# Reading a nanobody interface, one side chain at a time

Our target is a CdiI immunity protein domain-containing protein from Actinomycetes.

Target sequence: MGVSSVALLDQWEQVIDFVEDSYHDNIDEYMYDLSVRDGIERRLARGAEPPWVAERLAELDARFRALLLPEPVRDDRPWWQAHIPAYAGADLAASLQVWYGVTVEVR

Starting nanobody, numbered sequentially along the chain: QVQLQESGGGLVQPGGSLRLSCAASGRIRKRAAMSWFRQAPGKEREFVAVAILLSGKIFYADSVQGRFTVSRDDAKNTVYLQMNSLKPEDTAVYYCAIHQGLNLDGEPDYWGQGTQVTVSS

Predicted starting complex, target first:
Amino acid sequence: MGVSSVALLDQWEQVIDFVEDSYHDNIDEYMYDLSVRDGIERRLARGAEPPWVAERLAELDARFRALLLPEPVRDDRPWWQAHIPAYAGADLAASLQVWYGVTVEVR
Amino acid sequence: QVQLQESGGGLVQPGGSLRLSCAASGRIRKRAAMSWFRQAPGKEREFVAVAILLSGKIFYADSVQGRFTVSRDDAKNTVYLQMNSLKPEDTAVYYCAIHQGLNLDGEPDYWGQGTQVTVSS
């Protein structure tokens, strides 16, 4: 039996807060942080969660989607990995330029 | 590599208390979480509590909420599990574990060897 859905949703909110505050680590750390959302997806796929979990996730996902550029940089991943933030701190922005050839606003 | 060492297990009467320690050594990421799990004989290992190292937030399983408390000594890379109002059903091997990132749904990356807690008259 694993960690509660409350804890996972809290961690996802923390990642979103990091991105709102101009995510300042590099792309490797960013992808590790995004894996929280992969974990929630797997949890929901098991079908044992009460409805409020999906409702809270939808609220958080809406916040995160609003921080992302509308065009994906890849088509082989879920949307939270396939899109990149519209703005970032220097380290993430530099990593995104190197990995995807995309320039985002440095804040 | 991370190594985890639990201590503090033992035999206690119902209603009693124990304090477990988990000392971590090695490279621990800023975004790691230190968790407690337990496994009773014939049962699957189950989550007890987790301390999120960066935020300081602590989450508990429903079965222990209000009776168990996690605390930290960051200088020693150690977390503690204070277990109060112990019941026979708390009898288990208690394991410390680390997730090296924010995704807590998967298996922990590292496990300790476990410490036996027995609650019996």

Every structure and binding outcome here is a prediction from modeled complexes, not a measurement.

## 1. p.Leu102Asp

We begin in the binder's CDR3 with p.Leu102Asp. The leucine rests against the target's Gln11, Asp33 and Val36.

Predicted binding is far weaker, so the starting design remains the parent, our best so far. The variant has no reliable modeled pose. Presumably a carboxylate is unwelcome beside the target's greasy Val36 and negative Asp33.

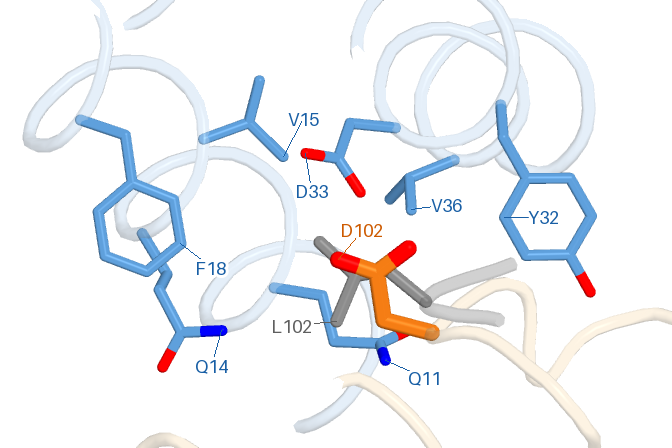
Close-up of p.Leu102Asp near target Gln11, Asp33 and Val36, with the old side chain gray, the new one orange and target residues blue. Only one of the repeated predictions is pictured each time, with dashes for its possible hydrogen bonds; the text counts only contacts that most of the models share.

## 2. p.Leu54Ile

Over in CDR2, p.Leu54Ile reshapes a side chain that leans on the target's Phe18.

Predicted affinity is about the same, and we keep the parent. Isoleucine also reaches Phe18, while binder Leu102 trades its contact with target Val36 for a backbone hydrogen bond to target Gln11. Either branching pattern seems to serve.

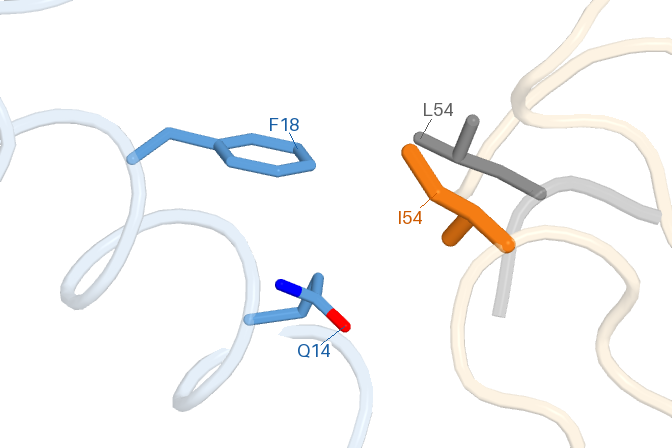
p.Leu54Ile beside target Gln14 and Phe18.

## 3. p.Arg31His

Now take p.Arg31His in CDR1. The arginine lies against the target's Phe18 and forms salt bridges with its Asp25 and Asp33.

Computed binding goes down, and the parent stays. Histidine still touches Phe18 and hydrogen-bonds to Asp33, but this position's salt bridges are gone. Although binder Arg29 picks up target Asp33, a short, mostly neutral ring is probably a poor replacement for arginine on this acidic patch.

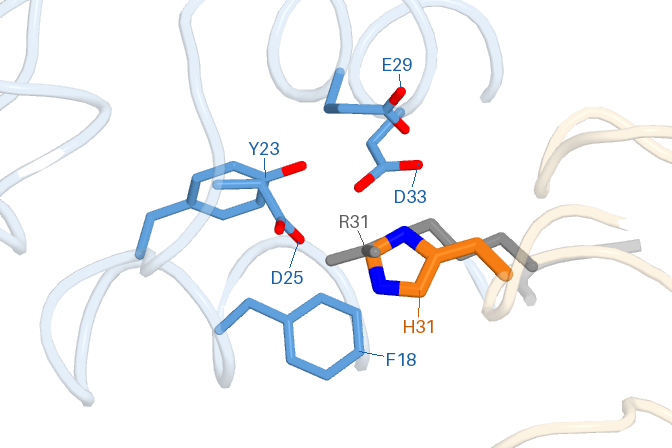
p.Arg31His with target Phe18, Asp25 and Asp33.

## 4. p.Asn103Asp

Back in CDR3, we have p.Asn103Asp. The asparagine touches the target's Ser35 and Val36 and hydrogen-bonds to the Ser35 backbone.

This variant is predicted to bind better and becomes the parent. Aspartate stays against Ser35 and adds a salt bridge to target Arg42, while binder Arg29 gains contacts with target Glu29 and Asp33. The side chain hardly changes size, so its new charge is the likely benefit.

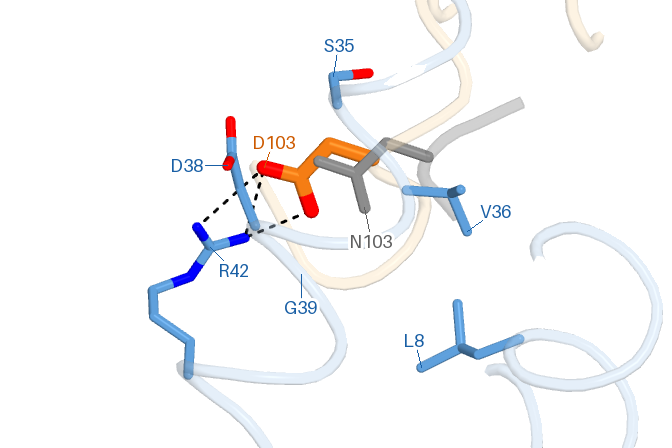
p.Asn103Asp among target Ser35, Val36 and Arg42.

## 5. p.Leu102Glu

One position back comes p.Leu102Glu. In this parent, the leucine contacts the target's Asp33 and Val36, and its backbone hydrogen-bonds with target Tyr32 and Ser35.

Predicted affinity is much lower, and the substitution is dropped. As with aspartate, no convincing pose emerges. Extra length does not help, which suggests that the trouble is negative charge in a partly hydrophobic site.

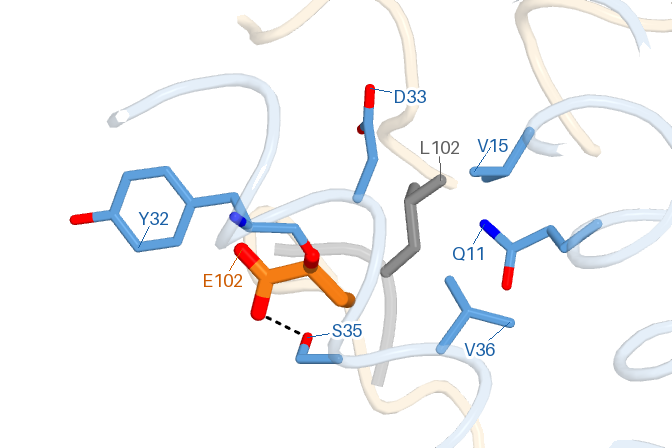
p.Leu102Glu near target Tyr32, Asp33, Ser35 and Val36.

## 6. p.Ile52Val

In CDR2, p.Ile52Val removes one carbon from a side chain that sits against the target's Gln11.

We get what is expected to be a weaker binder, so isoleucine stays. Valine only grazes Gln11. That extra carbon may be needed for a snug fit.

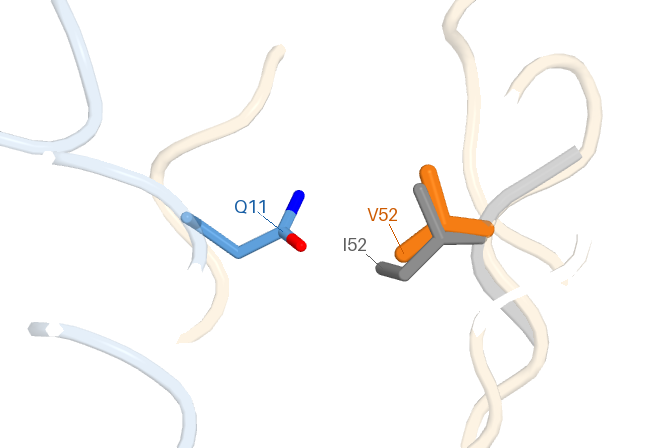
p.Ile52Val next to target Gln11.

## 7. p.Leu54Phe

What about p.Leu54Phe? In the current parent, this CDR2 leucine only brushes the target's Phe18.

Predicted binding is essentially unchanged, and the parent stands. The new ring does settle against Phe18, but notice that a fuller contact need not bring a gain. This position appears tolerant of different hydrophobic shapes.

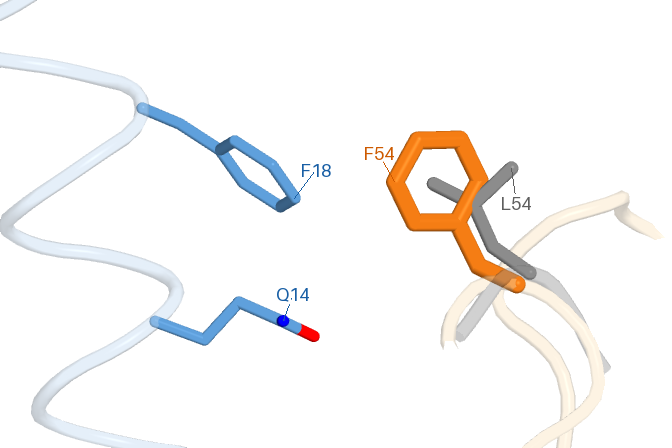
p.Leu54Phe alongside target Gln14 and Phe18.

## 8. p.Phe59Ile

Further along CDR2, p.Phe59Ile replaces a ring that lies over the target's Ala7.

The variant is predicted to bind worse and is set aside. Isoleucine makes only glancing contact with target Val3 and Ala7, and binder Lys57 loses its close fit against target Asp10. A broad ring probably covers this stretch of helix better than a branched chain can.

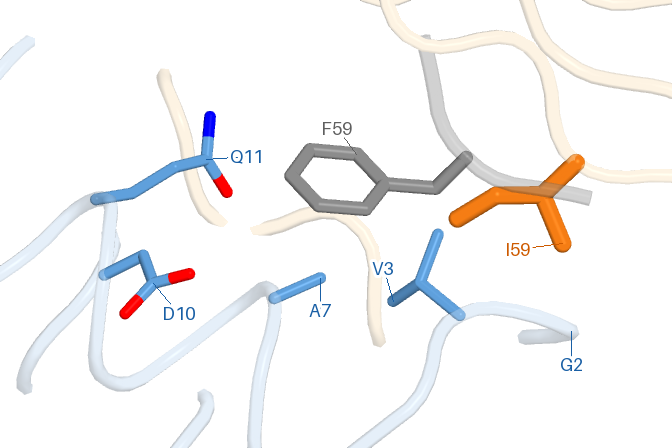
p.Phe59Ile near target Val3, Ala7 and Asp10.

## 9. p.Phe59Tyr

At the same position, p.Phe59Tyr adds a hydroxyl to the ring over the target's Ala7.

Computed binding holds about level, so we carry on with phenylalanine. Tyrosine keeps Ala7, reaches target Asp10, and hydrogen-bonds to Asp10 and Gln11, while binder Lys57 again loses close contact with Asp10. The new bonds may merely repay the cost of displacing water.

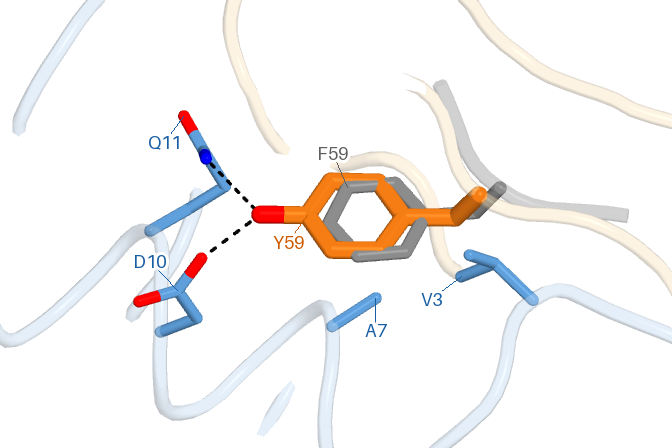
p.Phe59Tyr with target Ala7, Asp10 and Gln11.

## 10. p.Asp105Tyr

Now consider p.Asp105Tyr in CDR3. The aspartate sits by the target's Gly39 and forms salt bridges with its Arg42, Arg43 and Arg46.

Predicted binding is weaker, and the parent is retained. Tyrosine lies against all of those residues and target Leu8 too, but cannot form salt bridges. Against an arginine cluster, charge apparently matters more than added surface.

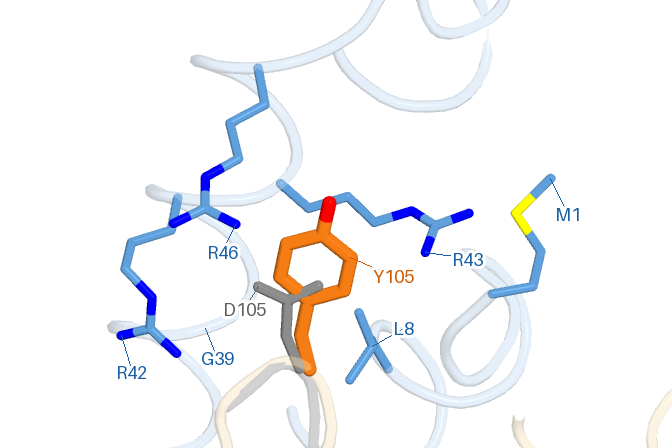
p.Asp105Tyr facing target Leu8, Gly39, Arg42, Arg43 and Arg46.

## 11. p.Ala33Ser

The substitution p.Ala33Ser falls in CDR1, at a binder residue with no lasting target contact.

Computed binding goes up, and this is our new parent. Serine makes no steady contact either. Elsewhere, binder Leu54 and Phe59 regain target Phe18 and Val6, respectively, while binder Arg29 and Leu102 lose some interactions. The loops may have shifted subtly, but the contacts do not explain the gain.

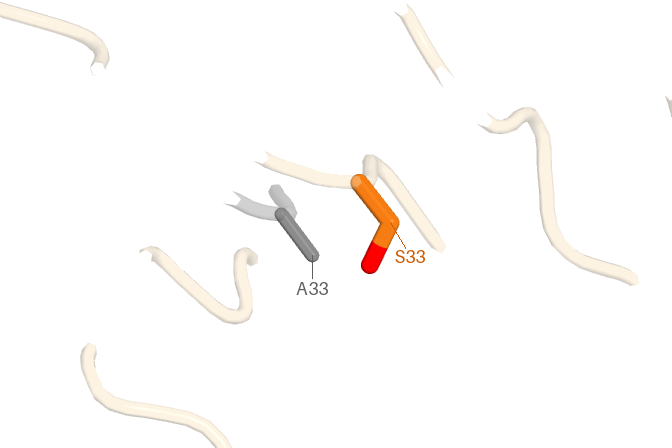
p.Ala33Ser, with no target residue close enough to be drawn.

## 12. p.Asp103Asn

With p.Asp103Asn, we restore the original CDR3 residue. The aspartate it replaces touches the target's Ser35 and pairs with its Arg42.

The result is expected to be a much weaker binder, so aspartate stays. Asparagine contacts target Ser35 and Val36 and hydrogen-bonds to the Ser35 backbone, but the Arg42 salt bridge disappears, as do several polar contacts from CDR1. This supports our reading that the charge matters.

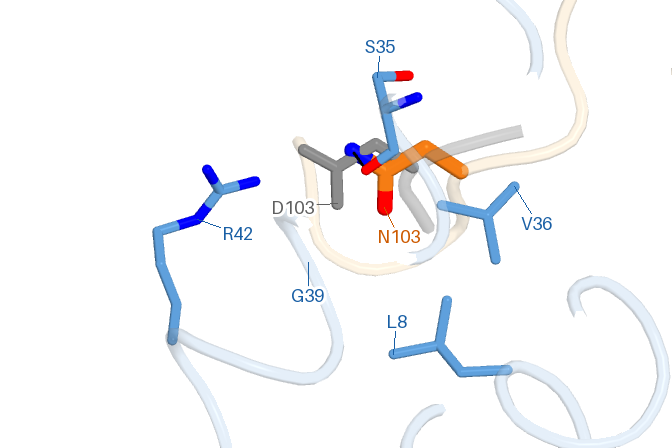
p.Asp103Asn beside target Ser35, Val36 and Arg42.

## 13. p.Leu102Phe

Next is p.Leu102Phe in CDR3, where the leucine is nestled among the target's Gln11, Asp33 and Val36.

Predicted affinity is higher, and the variant takes over as parent. Phenylalanine keeps those neighbors and extends to target Gln14, Val15 and Phe18, although binder Arg31 lets go of Phe18. The ring probably fills a largely hydrophobic hollow that leucine only partly occupied, which also fits the poor showing of the acids here.

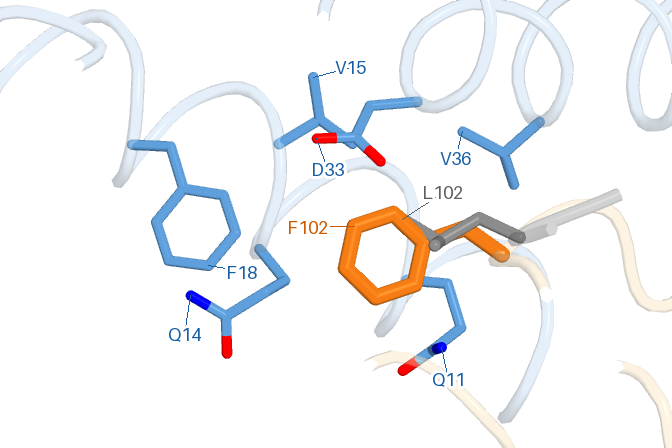
p.Leu102Phe among target Gln11, Gln14, Val15, Phe18, Asp33 and Val36.

## 14. p.Asp103Asn

We revisit p.Asp103Asn, now with binder Phe102 next door. Here the aspartate touches the target's Ser35 and Val36 and bridges to its Arg42.

Computed binding goes down sharply, and we keep the parent. Asparagine makes only faint contact with target Gln11 and Tyr32, and the binder's framework contacts rearrange around the target's N-terminus. The Arg42 salt bridge may help hold the whole binder in position.

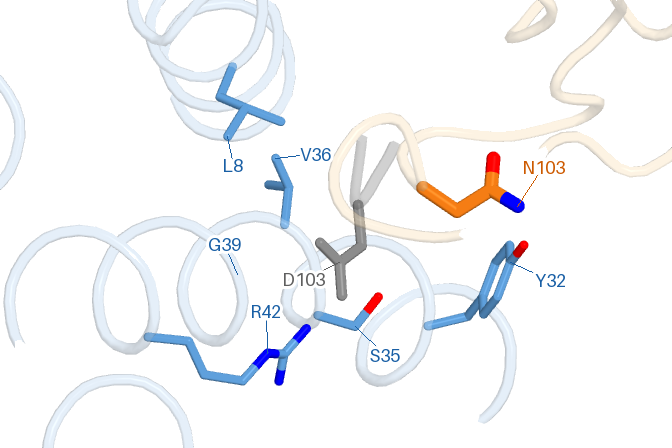
p.Asp103Asn with target Tyr32, Ser35, Val36 and Arg42.

## 15. p.Ile52Val

We also meet p.Ile52Val in this background, where the CDR2 isoleucine still rests on the target's Gln11.

The variant is predicted to bind worse and is not carried forward. This time valine maintains the Gln11 contact, but binder Arg45, Val50 and Leu104 lose contacts with target Met1, Val3 and Ala7, respectively. Taken together, the valine trials suggest that isoleucine's bulk supports the local fit.

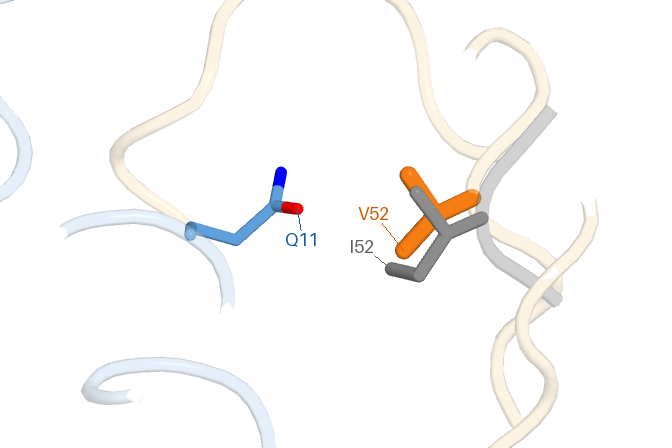
p.Ile52Val opposite target Gln11.

## 16. p.Gln100Tyr

In CDR3, p.Gln100Tyr replaces a glutamine that just skims the target's Tyr32.

Predicted affinity is lower, leaving the parent in place. The new residue makes a backbone hydrogen bond to Tyr32, but binder Arg31, Leu54 and Leu104 lose close contact with target Asp33, Gln14 and Ala7, respectively. The ring may nudge better-placed neighbors aside.

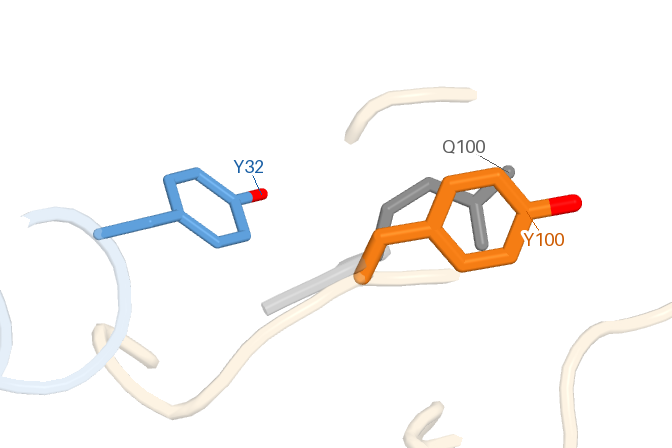
p.Gln100Tyr next to target Tyr32.

## 17. p.Ser55Tyr

In CDR2, p.Ser55Tyr enlarges a serine that scarcely reaches the target's Gln14.

Predicted binding is weaker, and serine stays. Tyrosine hydrogen-bonds to target Asp10 and Gln11 and lies against Gln14. However, binder Leu54 and Phe102 lose Gln14, and binder Asp103 loses target Val36. The newcomer seems to displace more useful contacts than it supplies.

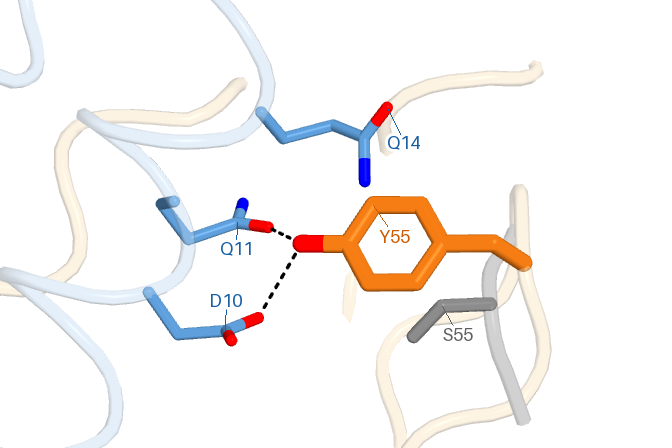
p.Ser55Tyr near target Asp10, Gln11 and Gln14.

## What this target wants

The best design comes from trial 13 and carries p.Ala33Ser, p.Leu102Phe and p.Asn103Asp. It has a confidently modeled interface and is predicted to bind far better than the starting nanobody.

Final sequence: QVQLQESGGGLVQPGGSLRLSCAASGRIRKRASMSWFRQAPGKEREFVAVAILLSGKIFYADSVQGRFTVSRDDAKNTVYLQMNSLKPEDTAVYYCAIHQGFDLDGEPDYWGQGTQVTVSS

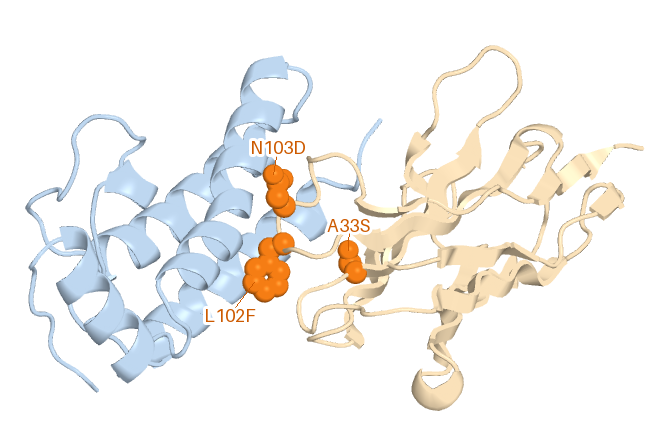
The whole final complex, with the target pale blue, the binder pale orange and the side chains that differ from the start as orange spheres.

The predictions favor a hydrophobic anchor flanked by matching charges. Binder Phe102 supplies the anchor, against target Val15, Phe18 and Val36. On one side, binder Asp103 and Asp105 answer the target's Arg42, Arg43 and Arg46. On the other, binder Arg31 pairs with target Asp25 and Asp33.

In the binder's CDR2, the predictions favor isoleucine over valine at 52 and an aromatic ring at 59, while leucine, isoleucine and phenylalanine fare alike at 54. Serine is favored over alanine at binder position 33, for unclear reasons. The binder's Arg29, Lys57, Leu104 and framework residues Arg45 and Phe47 also contact the target, but no trial varies them.

What the predictions disfavor most is an acid at binder position 102 or the loss of one at 103. They also argue against giving up the charge at 31 or 105, and against tyrosine at 55 or 100, where new contacts come at the expense of existing ones.